The target is NADH dehydrogenase [ubiquinone] 1 alpha subcomplex assembly factor 3 from Hyphomicrobiales.

Target sequence, possibly a single domain: MADPASAPFLPRQVPIEGYSERFFHFAGMSHAGSILALPSGIRPWSVETFAQLTTSALAPILAEAKALDLLFIGTGRDPAHLPDLQKQALRAAGLRFELMPTPSATATYNVLLGEGRRVAAALIAY

Starting nanobody, numbered sequentially: DVQLVESGGGLVQPGGSLRLSCAASESIFRKYLLAWYRQGPGEQRELVAVILNSGMTDYADSVKGRFTISRDNAKNMVYLLMSNLRPEDTAVYYCNRSRKGPWGQGTQVTVSS

This is the structural model for those sequences.
Amino acid sequence: MADPASAPFLPRQVPIEGYSERFFHFAGMSHAGSILALPSGIRPWSVETFAQLTTSALAPILAEAKALDLLFIGTGRDPAHLPDLQKQALRAAGLRFELMPTPSATATYNVLLGEGRRVAAALIAY
Amino acid sequence: DVQLVESGGGLVQPGGSLRLSCAASESIFRKYLLAWYRQGPGEQRELVAVILNSGMTDYADSVKGRFTISRDNAKNMVYLLMSNLRPEDTAVYYCNRSRKGPWGQGTQVTVSS
């Protein structure tokens, strides 16, 4: 994808007001498919299944790691575990991270964003 | 529906310690996040500490290094161990999943000589 952050999404983080079935709702918009909510903004994410979450798929997140303390990865419907290589890449960037089903990751992101914490979400739609 | 009960507050001198307890129903405890908030006199509620199901924690800068949040999954309990207490820690402390409520009664902590 040419640039998930260059899509007509916002240039800043906002709460993800809703998620139902493959749609995320935020700032009066709806998007079908996975999203990244990064300090630079909310953008589409090419990862549609957990198996596609490779080190290269993490690159947009790693590029903004200096602005972040916590990353929440929404794994879709079911919990999942990151392979060691992806864990090492995130740790090397200084990120603490947690995996959880996408609705839970969305809710956790919203709570901590609303408390002014330096957080990001990488949310796989399902 | 009120499924969180705070306890353990009291009067303590500056520099003292106190442990707060939050009893949660199993359905609330299974959610991914529980947190302690506090509201001082004339202030808005603020986040103090958060703990995820995994045990991952995060703290407000004002309490980092002095407070420890923990969980006991067998008892559905979350705790806040407060050390080196200061008068500015005086507040009603609440356990919740988010700032939006609903809120329990909370537990009063007063740090005063």
């Amino acid at each position: 994808m040419a640039d998930p952050a260059s899509a007509p999404f916002l240039p800043r983080q906002v709460p993800i007001e809703g998620y139902s079935e493959r749609f995320f709702h935020f700032a009066g918009m709806s998007h079908a498919g996975s999203i990244l909510a990064l300090p630079s903004g909310i953008r589409p994410w090419s990862v549609e299944t957990f198996a596609q979450l490779t080190t290269s798929a993490l690159a947009p997140i790693l590029a903004e790691a200096k602005a972040l303390d916590l990353l929440f990865i929404g794994t879709g419907r079911d919990p999942a575990h990151l392979p060691d290589l992806q864990k090492q890449a995130l740790r090397a960037a200084g990120l603490r991270f947690e995996l959880m089903p996408t609705p839970s990751a969305t809710a956790t992101y919203n709570v901590l964003l609303g408390e002014g914490r330096r957080v990001a979400a990488a949310l796989i739609a399902y | 529906d009120v499924q969180l009960v705070e306890s353990g507050g009291g009067l303590v001198q500056p520099g003292g310690s106190l442990r707060l307890s939050c009893a949660a129903s199993e359905s609330i405890f299974r959610k991914y996040l529980l947190a302690w908030y506090r509201q001082g006199p004339g202030e808005q509620r603020e986040l103090v500490a958060v703990i995820l199901n995994s045990g991952m924690t995060d703290y407000a800068d004002s309490v980092k290094g002095r407070f420890t949040i923990s969980r006991d999954n067998a008892k559905n309990m979350v705790y806040l161990l407060m050390s080196n207490l200061r008068p500015e820690d005086t507040a009603v402390y609440y356990c919740n999943r988010s700032r939006k409520g609903p809120w329990g009664q909370g537990t009063q902590v007063t740090v005063s000589s």

All structures and binding outcomes here were computed rather than measured.

## Variant 1

The binder's tyrosine 32 was mutated to isoleucine, leucine 33 to methionine and aspartate 58 to glutamine. Tyr32 had rested on the target's Met100 and Ser104, and Leu33 on its Val111, while Asp58 had touched its Leu70 and formed salt bridges with Arg96 and Arg117. The variant was predicted to bind far more weakly and could not be placed reliably. Losing the negative charge was a plausible cause, though the mutations could not be separated.

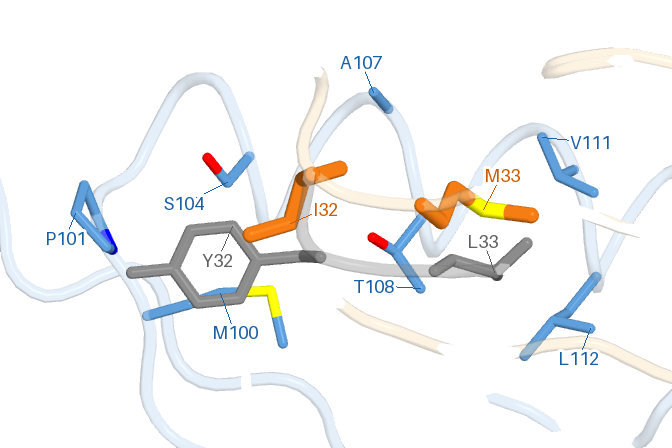
Tyrosine 32 to isoleucine and leucine 33 to methionine near target Met100, Ser104 and Val111, with old side chains gray, new ones orange and target residues blue. The close-ups each come from a single predicted structure, whose polar contacts are dashed; the description keeps to bonds found in a majority of the models.

## Variant 2

The starting design's aspartate 58, which bridged the target's Arg96 and Arg117, was changed to asparagine alone. The modelled interface deteriorated sharply, leaving no dependable pose. Asparagine is nearly the same size but neutral, so the two arginines probably needed the charge itself.

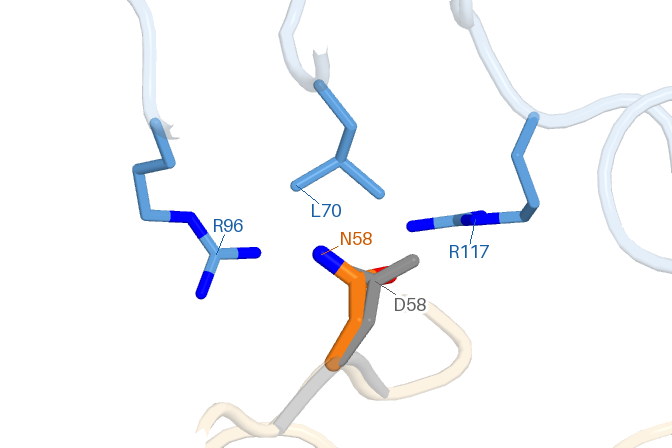
Aspartate 58 to asparagine, laid onto the earlier pose, with target Leu70, Arg96 and Arg117.

## Variant 3

Binder leucine 33 became valine, serine 54 asparagine and serine 98 aspartate. Leu33 and Ser98 had both touched the target's Val111, and Ser54 had hydrogen-bonded to its Glu98. The set was predicted to be very harmful, and the binding mode became uncertain. A shorter side chain and a new charge beside the nonpolar valine may both have contributed.

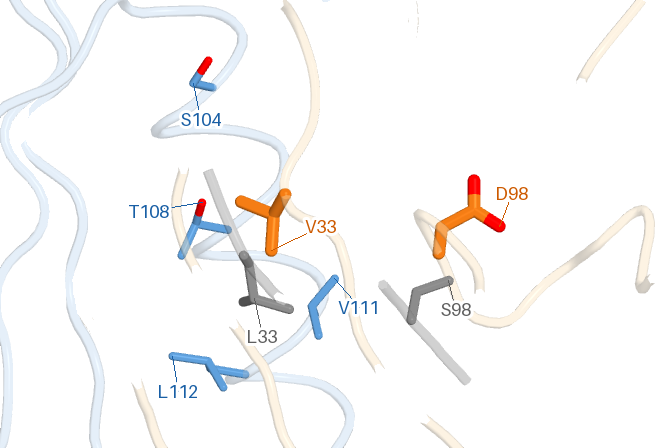
Leucine 33 to valine and serine 98 to aspartate near target Thr108, Val111 and Leu112.

## Variant 4

This variant changed tyrosine 32 to arginine, leucine 33 to tyrosine and serine 54 to aspartate. The originals had contacted the target's Met100 and Ser104, Val111, and Glu98, respectively. Predicted binding was much weaker, with no trustworthy placement. Aspartate could have repelled Glu98, and the other substitutions may have fitted poorly on a largely nonpolar surface.

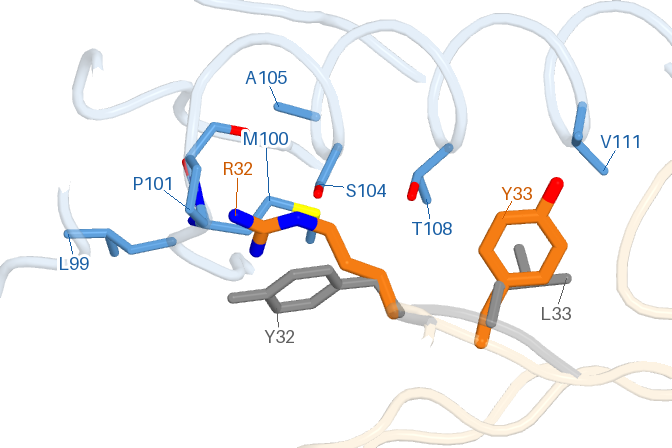
Tyrosine 32 to arginine and leucine 33 to tyrosine, laid onto the earlier pose, near target Met100, Ser104 and Val111.

## Variant 5

In the binder's CDR2, threonine 57 went to asparagine, aspartate 58 to serine and tyrosine 59 to phenylalanine. Thr57 and Tyr59 had made backbone hydrogen bonds to the target's Arg96 and Arg117, on either side of Asp58's salt bridges. The mutations were predicted to impair binding severely, and no convincing complex emerged. As in variant 2, removing the carboxylate may have been enough.

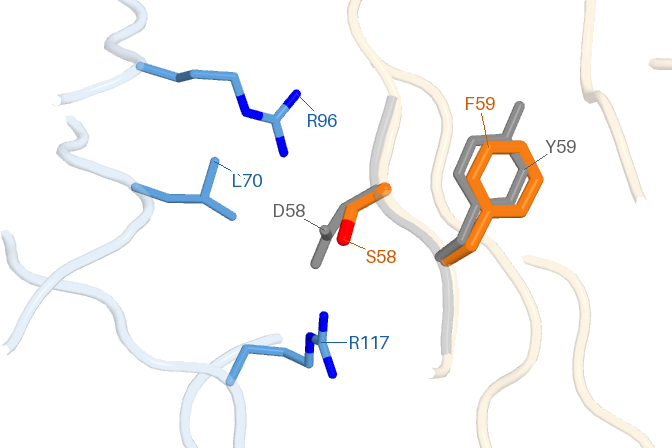
Aspartate 58 to serine and tyrosine 59 to phenylalanine, laid onto the earlier pose, with target Leu70, Arg96 and Arg117.

## Variant 6

Binder leucine 33 was replaced by methionine, arginine 97 by histidine and arginine 99 by glycine. Leu33 had leaned on the target's Val111, Arg97 had only grazed it, and Arg99 had formed a salt bridge with its Glu115. The modelled interface deteriorated greatly and its geometry was unresolved. Glycine cannot keep that salt bridge, a possible explanation that was not tested alone.

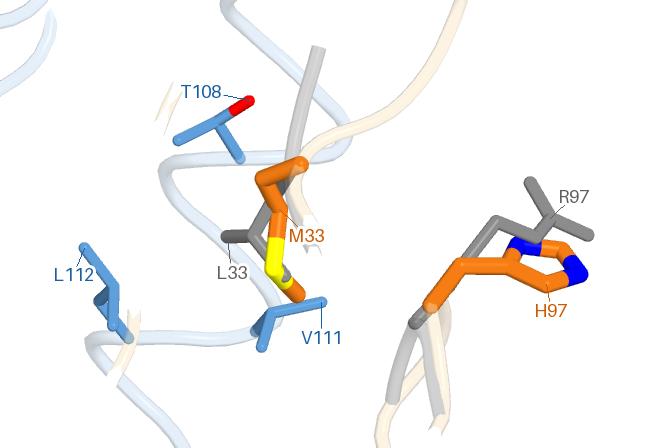
Leucine 33 to methionine and arginine 97 to histidine, laid onto the earlier pose, near target Thr108, Val111 and Leu112.

## Variant 7

Tyrosine 32 was mutated to glutamate, leucine 33 to proline and serine 98 to glycine. These binder residues had covered the target's Met100, Ser104 and Val111. The variant was predicted to bind much more weakly, without a settled pose. It probably lost nonpolar contact, and proline may also have distorted CDR1.

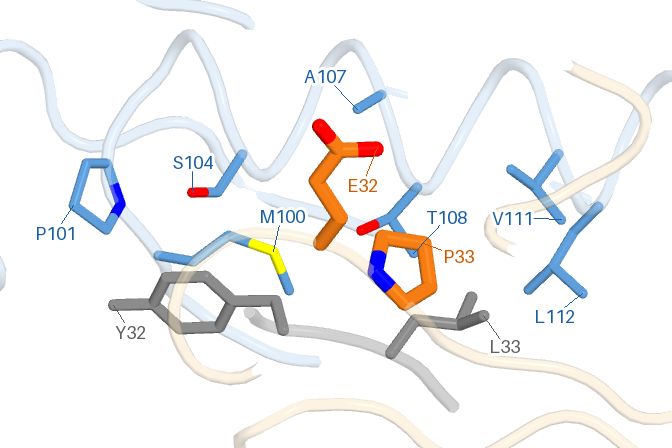
Leucine 33 to proline and tyrosine 32 to glutamate near target Met100, Ser104 and Val111.

## Variant 8

The binder's tyrosine 59 became phenylalanine, arginine 97 tyrosine and serine 98 threonine. Tyr59 had a backbone hydrogen bond to the target's Arg117, while Ser98 and, marginally, Arg97 had met its Val111. The combination was predicted to be strongly harmful and gave no reliable structure for the complex. The earlier contacts did not readily explain so large a loss.

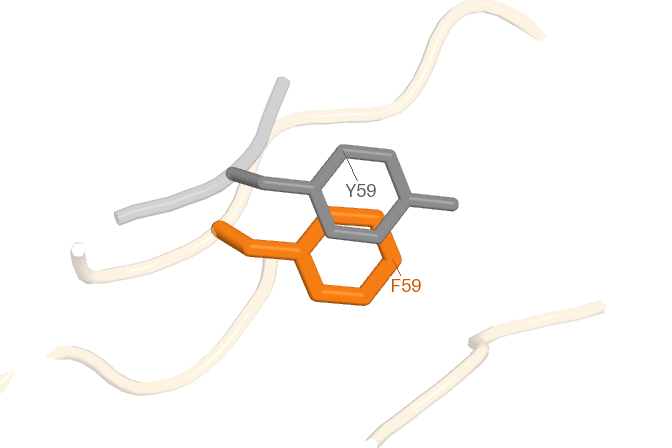
Tyrosine 59 to phenylalanine, with no target residue close enough to draw.

## Variant 9

Binder tyrosine 59, linked through its backbone to the target's Arg117, was mutated to asparagine. The change was predicted to be harmless but no improvement, and it was not kept. Asn59 made the same hydrogen bond, suggesting that this contact did not require the ring.

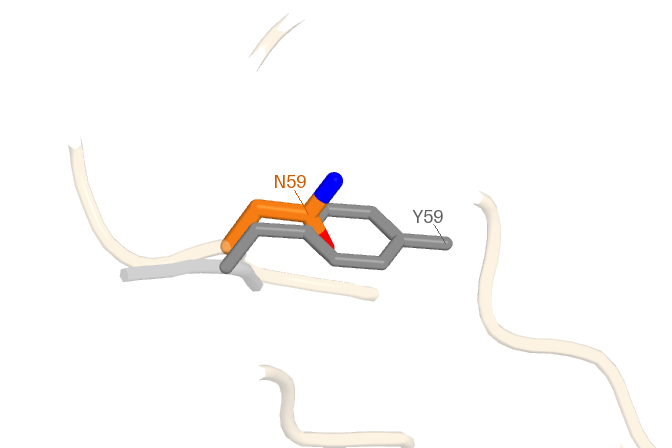
Tyrosine 59 to asparagine, with no target residue within drawing range.

## Variant 10

Binder asparagine 53 went to proline, aspartate 58 to tyrosine and serine 98 to asparagine. Asn53 had no persistent partner, Asp58 had paired with the target's Arg96 and Arg117, and Ser98 had touched its Val111. Binding was predicted to be badly impaired, and the pose was indeterminate. This again fitted a need for negative charge at position 58.

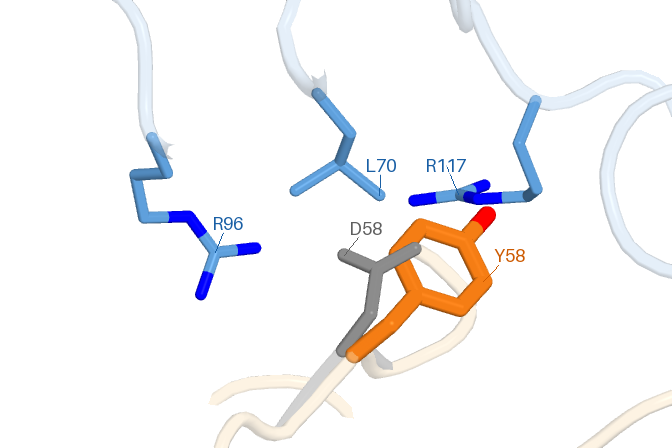
Aspartate 58 to tyrosine, laid onto the earlier pose, with target Leu70, Arg96 and Arg117.

## Variant 11

The starting design's leucine 52 was changed to phenylalanine, asparagine 53 to lysine and threonine 57 to proline. Leu52 had lain against the target's Glu98, Asn53 had no regular contact, and Thr57's backbone had bonded to the target's Arg96. The variant was predicted to bind more tightly and became the best design so far.

Phe52 still touched Glu98 but also reached the target's Phe72, Thr108 and Leu112. Pro57 kept the backbone bond, Lys53 found no lasting partner, and the binder's Leu33 moved from target Val111 to Leu112. The larger ring probably filled a nonpolar space between the target's strands and helix, although proline may also have helped by stiffening the loop.

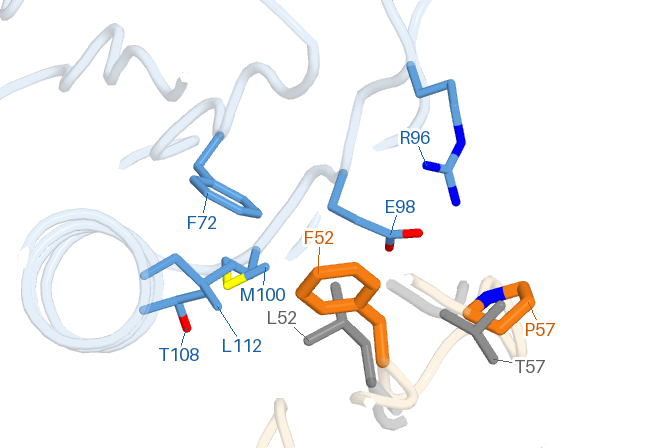
Leucine 52 to phenylalanine and threonine 57 to proline among target Phe72, Arg96, Glu98, Thr108 and Leu112.

## Variant 12

Starting from variant 11, serine 54 became lysine, proline 57 leucine and arginine 97 aspartate. Ser54 had hydrogen-bonded to the target's Glu98, Pro57's backbone had bonded to its Arg96, and Arg97 had brushed its Val111. The modelled interface deteriorated drastically, with no credible pose. Lysine complements glutamate in charge but may have been too long here, and either other mutation could have disturbed a loop.

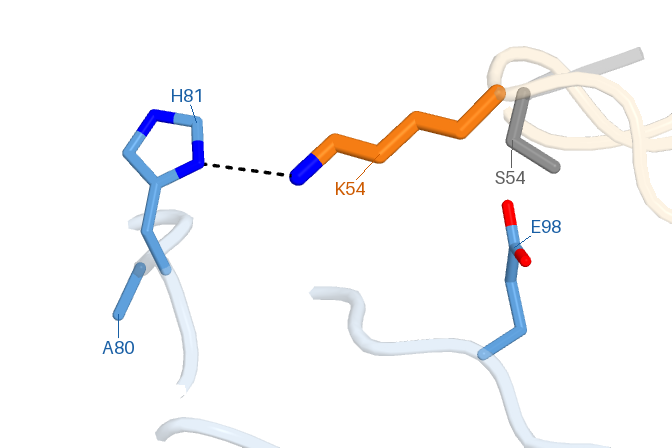
Serine 54 to lysine near target Ala80, His81 and Glu98.

## Variant 13

Glycine 101, a CDR3 residue of variant 11 without sustained target contact, was mutated to serine. Predicted binding was essentially unchanged, so the mutation was not retained. The serine likewise made no stable contact.

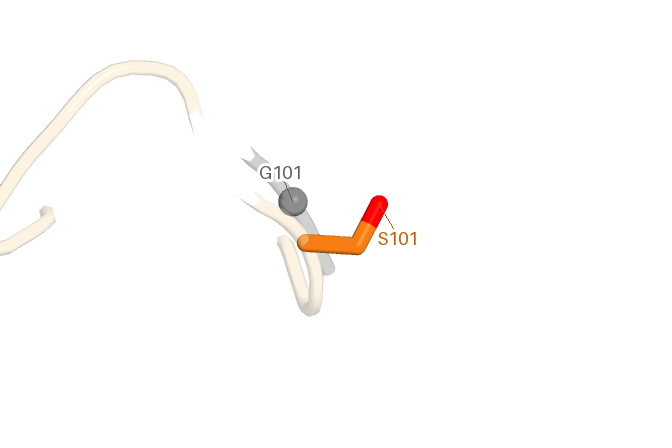
Glycine 101 to serine, with no target residue near enough to show.

## Variant 14

Again in variant 11, tyrosine 32 went to leucine, proline 57 to aspartate and serine 98 to leucine. Tyr32 had covered the target's Met100, Pro101 and Ser104, Pro57 had the backbone bond to its Arg96, and Ser98 had touched its Val111. This variant was predicted to bind more weakly and was set aside.

The pose shifted. Asp57 and Leu98 kept their predecessors' contacts, but Leu32 no longer engaged the target. Binder Tyr37 lost its hydrogen bond and packing with target Glu115, and binder Leu33 left target Leu112. New contacts from binder Met56 to target Leu70 and Phe97, and from binder Arg99 to target Ala107, apparently did not compensate.

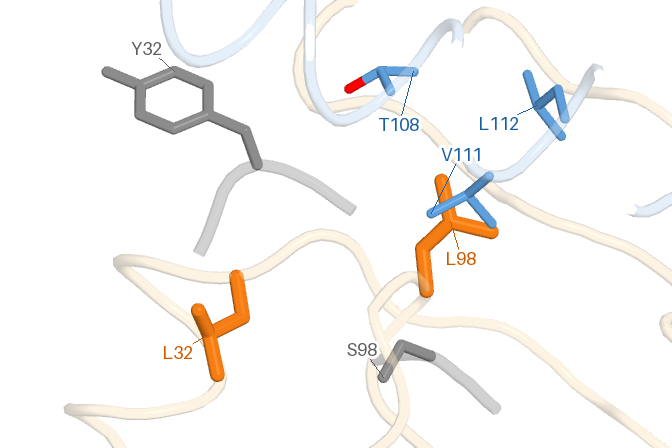
Tyrosine 32 to leucine and serine 98 to leucine near target Thr108, Val111 and Leu112, with the old binder laid onto the new pose.

## Variant 15

In CDR1 of variant 11, isoleucine 28 became leucine, arginine 30 glycine and lysine 31 isoleucine. None had consistently touched the target. The mutations were predicted to improve binding, making this the best design so far.

The new residues also stayed off the interface, while binder Tyr37 and Ser98 lost their packing against target Glu115 and Val111, respectively. The contacts therefore did not explain the gain. Altered loop shape or reduced positive charge may have mattered.

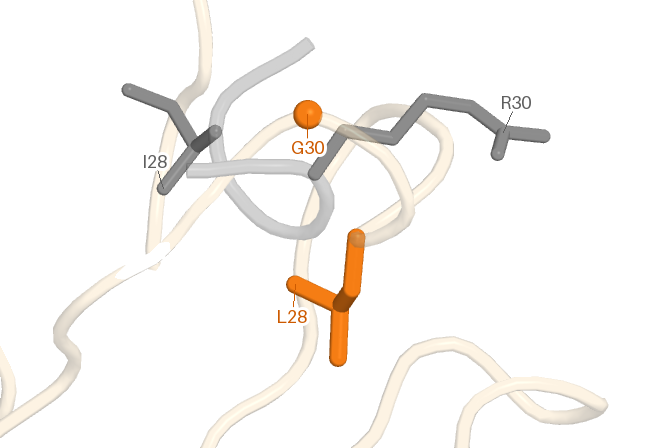
Isoleucine 28 to leucine and arginine 30 to glycine, with the old binder laid onto the new pose and no target residue close enough to draw.

## Variant 16

Variant 15's leucine 33 was mutated to histidine, serine 54 to lysine and methionine 56 to lysine. Leu33 had sat against the target's Val111, Ser54 had bonded to its Glu98, and Met56 had lain along its Arg96 and Glu98. The set was predicted to be highly harmful, leaving the binder's position unclear. Histidine may have been too polar for the valine, and Lys56 could have repelled Arg96.

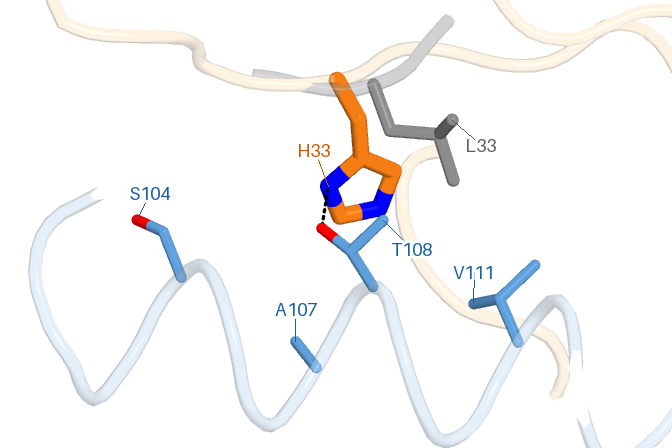
Leucine 33 to histidine near target Ser104, Ala107, Thr108 and Val111.

## Variant 17

Glycine 101, still lacking a regular target partner, was changed to serine, this time in variant 15. The modelled interface improved, and the mutation was kept.

Ser101 itself made no consistent contact, but binder Ser98 regained target Val111 and binder Arg99 gained packing against target Glu115. Serine may have restricted the flexibility of CDR3. Since it made no difference in variant 13, any such benefit seemed to depend on the CDR1 mutations.

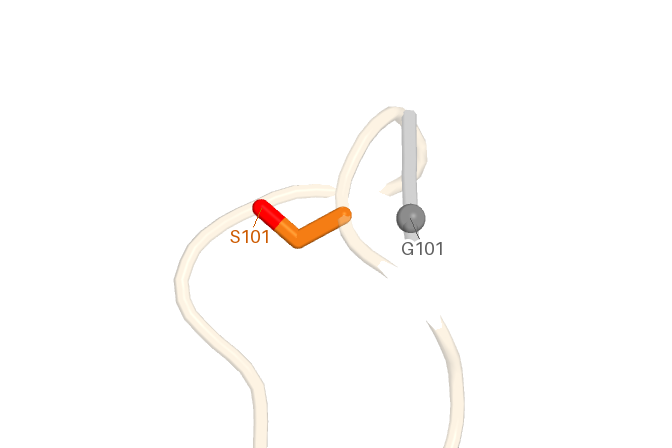
Glycine 101 to serine in variant 15, with no target residue within drawing range.

## The resulting design

Variant 17 was the best overall, combining the mutations of variants 11 and 15 with Ser101. It was predicted to bind far more tightly than the starting design, in a confidently modelled complex.

Final sequence: DVQLVESGGGLVQPGGSLRLSCAASESLFGIYLLAWYRQGPGEQRELVAVIFKSGMPDYADSVKGRFTISRDNAKNMVYLLMSNLRPEDTAVYYCNRSRKSPWGQGTQVTVSS

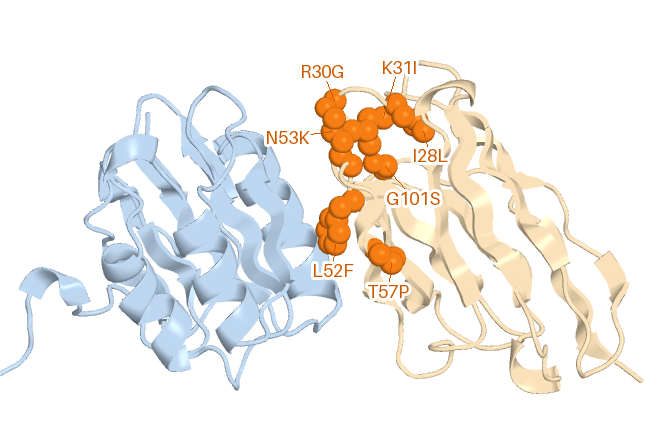
The whole final complex, with the target pale blue, the binder pale orange and side chains that differ from the start as orange spheres.

## What the target wants

The predictions favored a negative side chain at binder position 58, between the target's Arg96 and Arg117. This was the clearest requirement, since even asparagine was predicted to be very harmful. Neighboring positions 57 and 59 bonded through the backbone and allowed some variation.

The favored designs also placed an aromatic ring at binder position 52, against target Leu70, Phe72, Glu98, Thr108 and Leu112. They kept small, polar Ser54 for target Glu98 and uncharged Met56 along target Arg96 and Glu98. Binder Tyr32 covered target Met100, Pro101 and Ser104, while nonpolar Leu33 and small Ser98 met target Val111. Target Glu115 received a hydrogen bond from binder Tyr37, packing from Leu47 and a salt bridge from Arg99.

The predictions argued against neutralizing binder position 58 and, less firmly, against replacing residues 32, 33, 54 or 97 to 99, which were only changed in combinations. Useful mutations also lay outside the contact surface, in CDR1 and at position 101, where the predicted benefit depended on the surrounding sequence.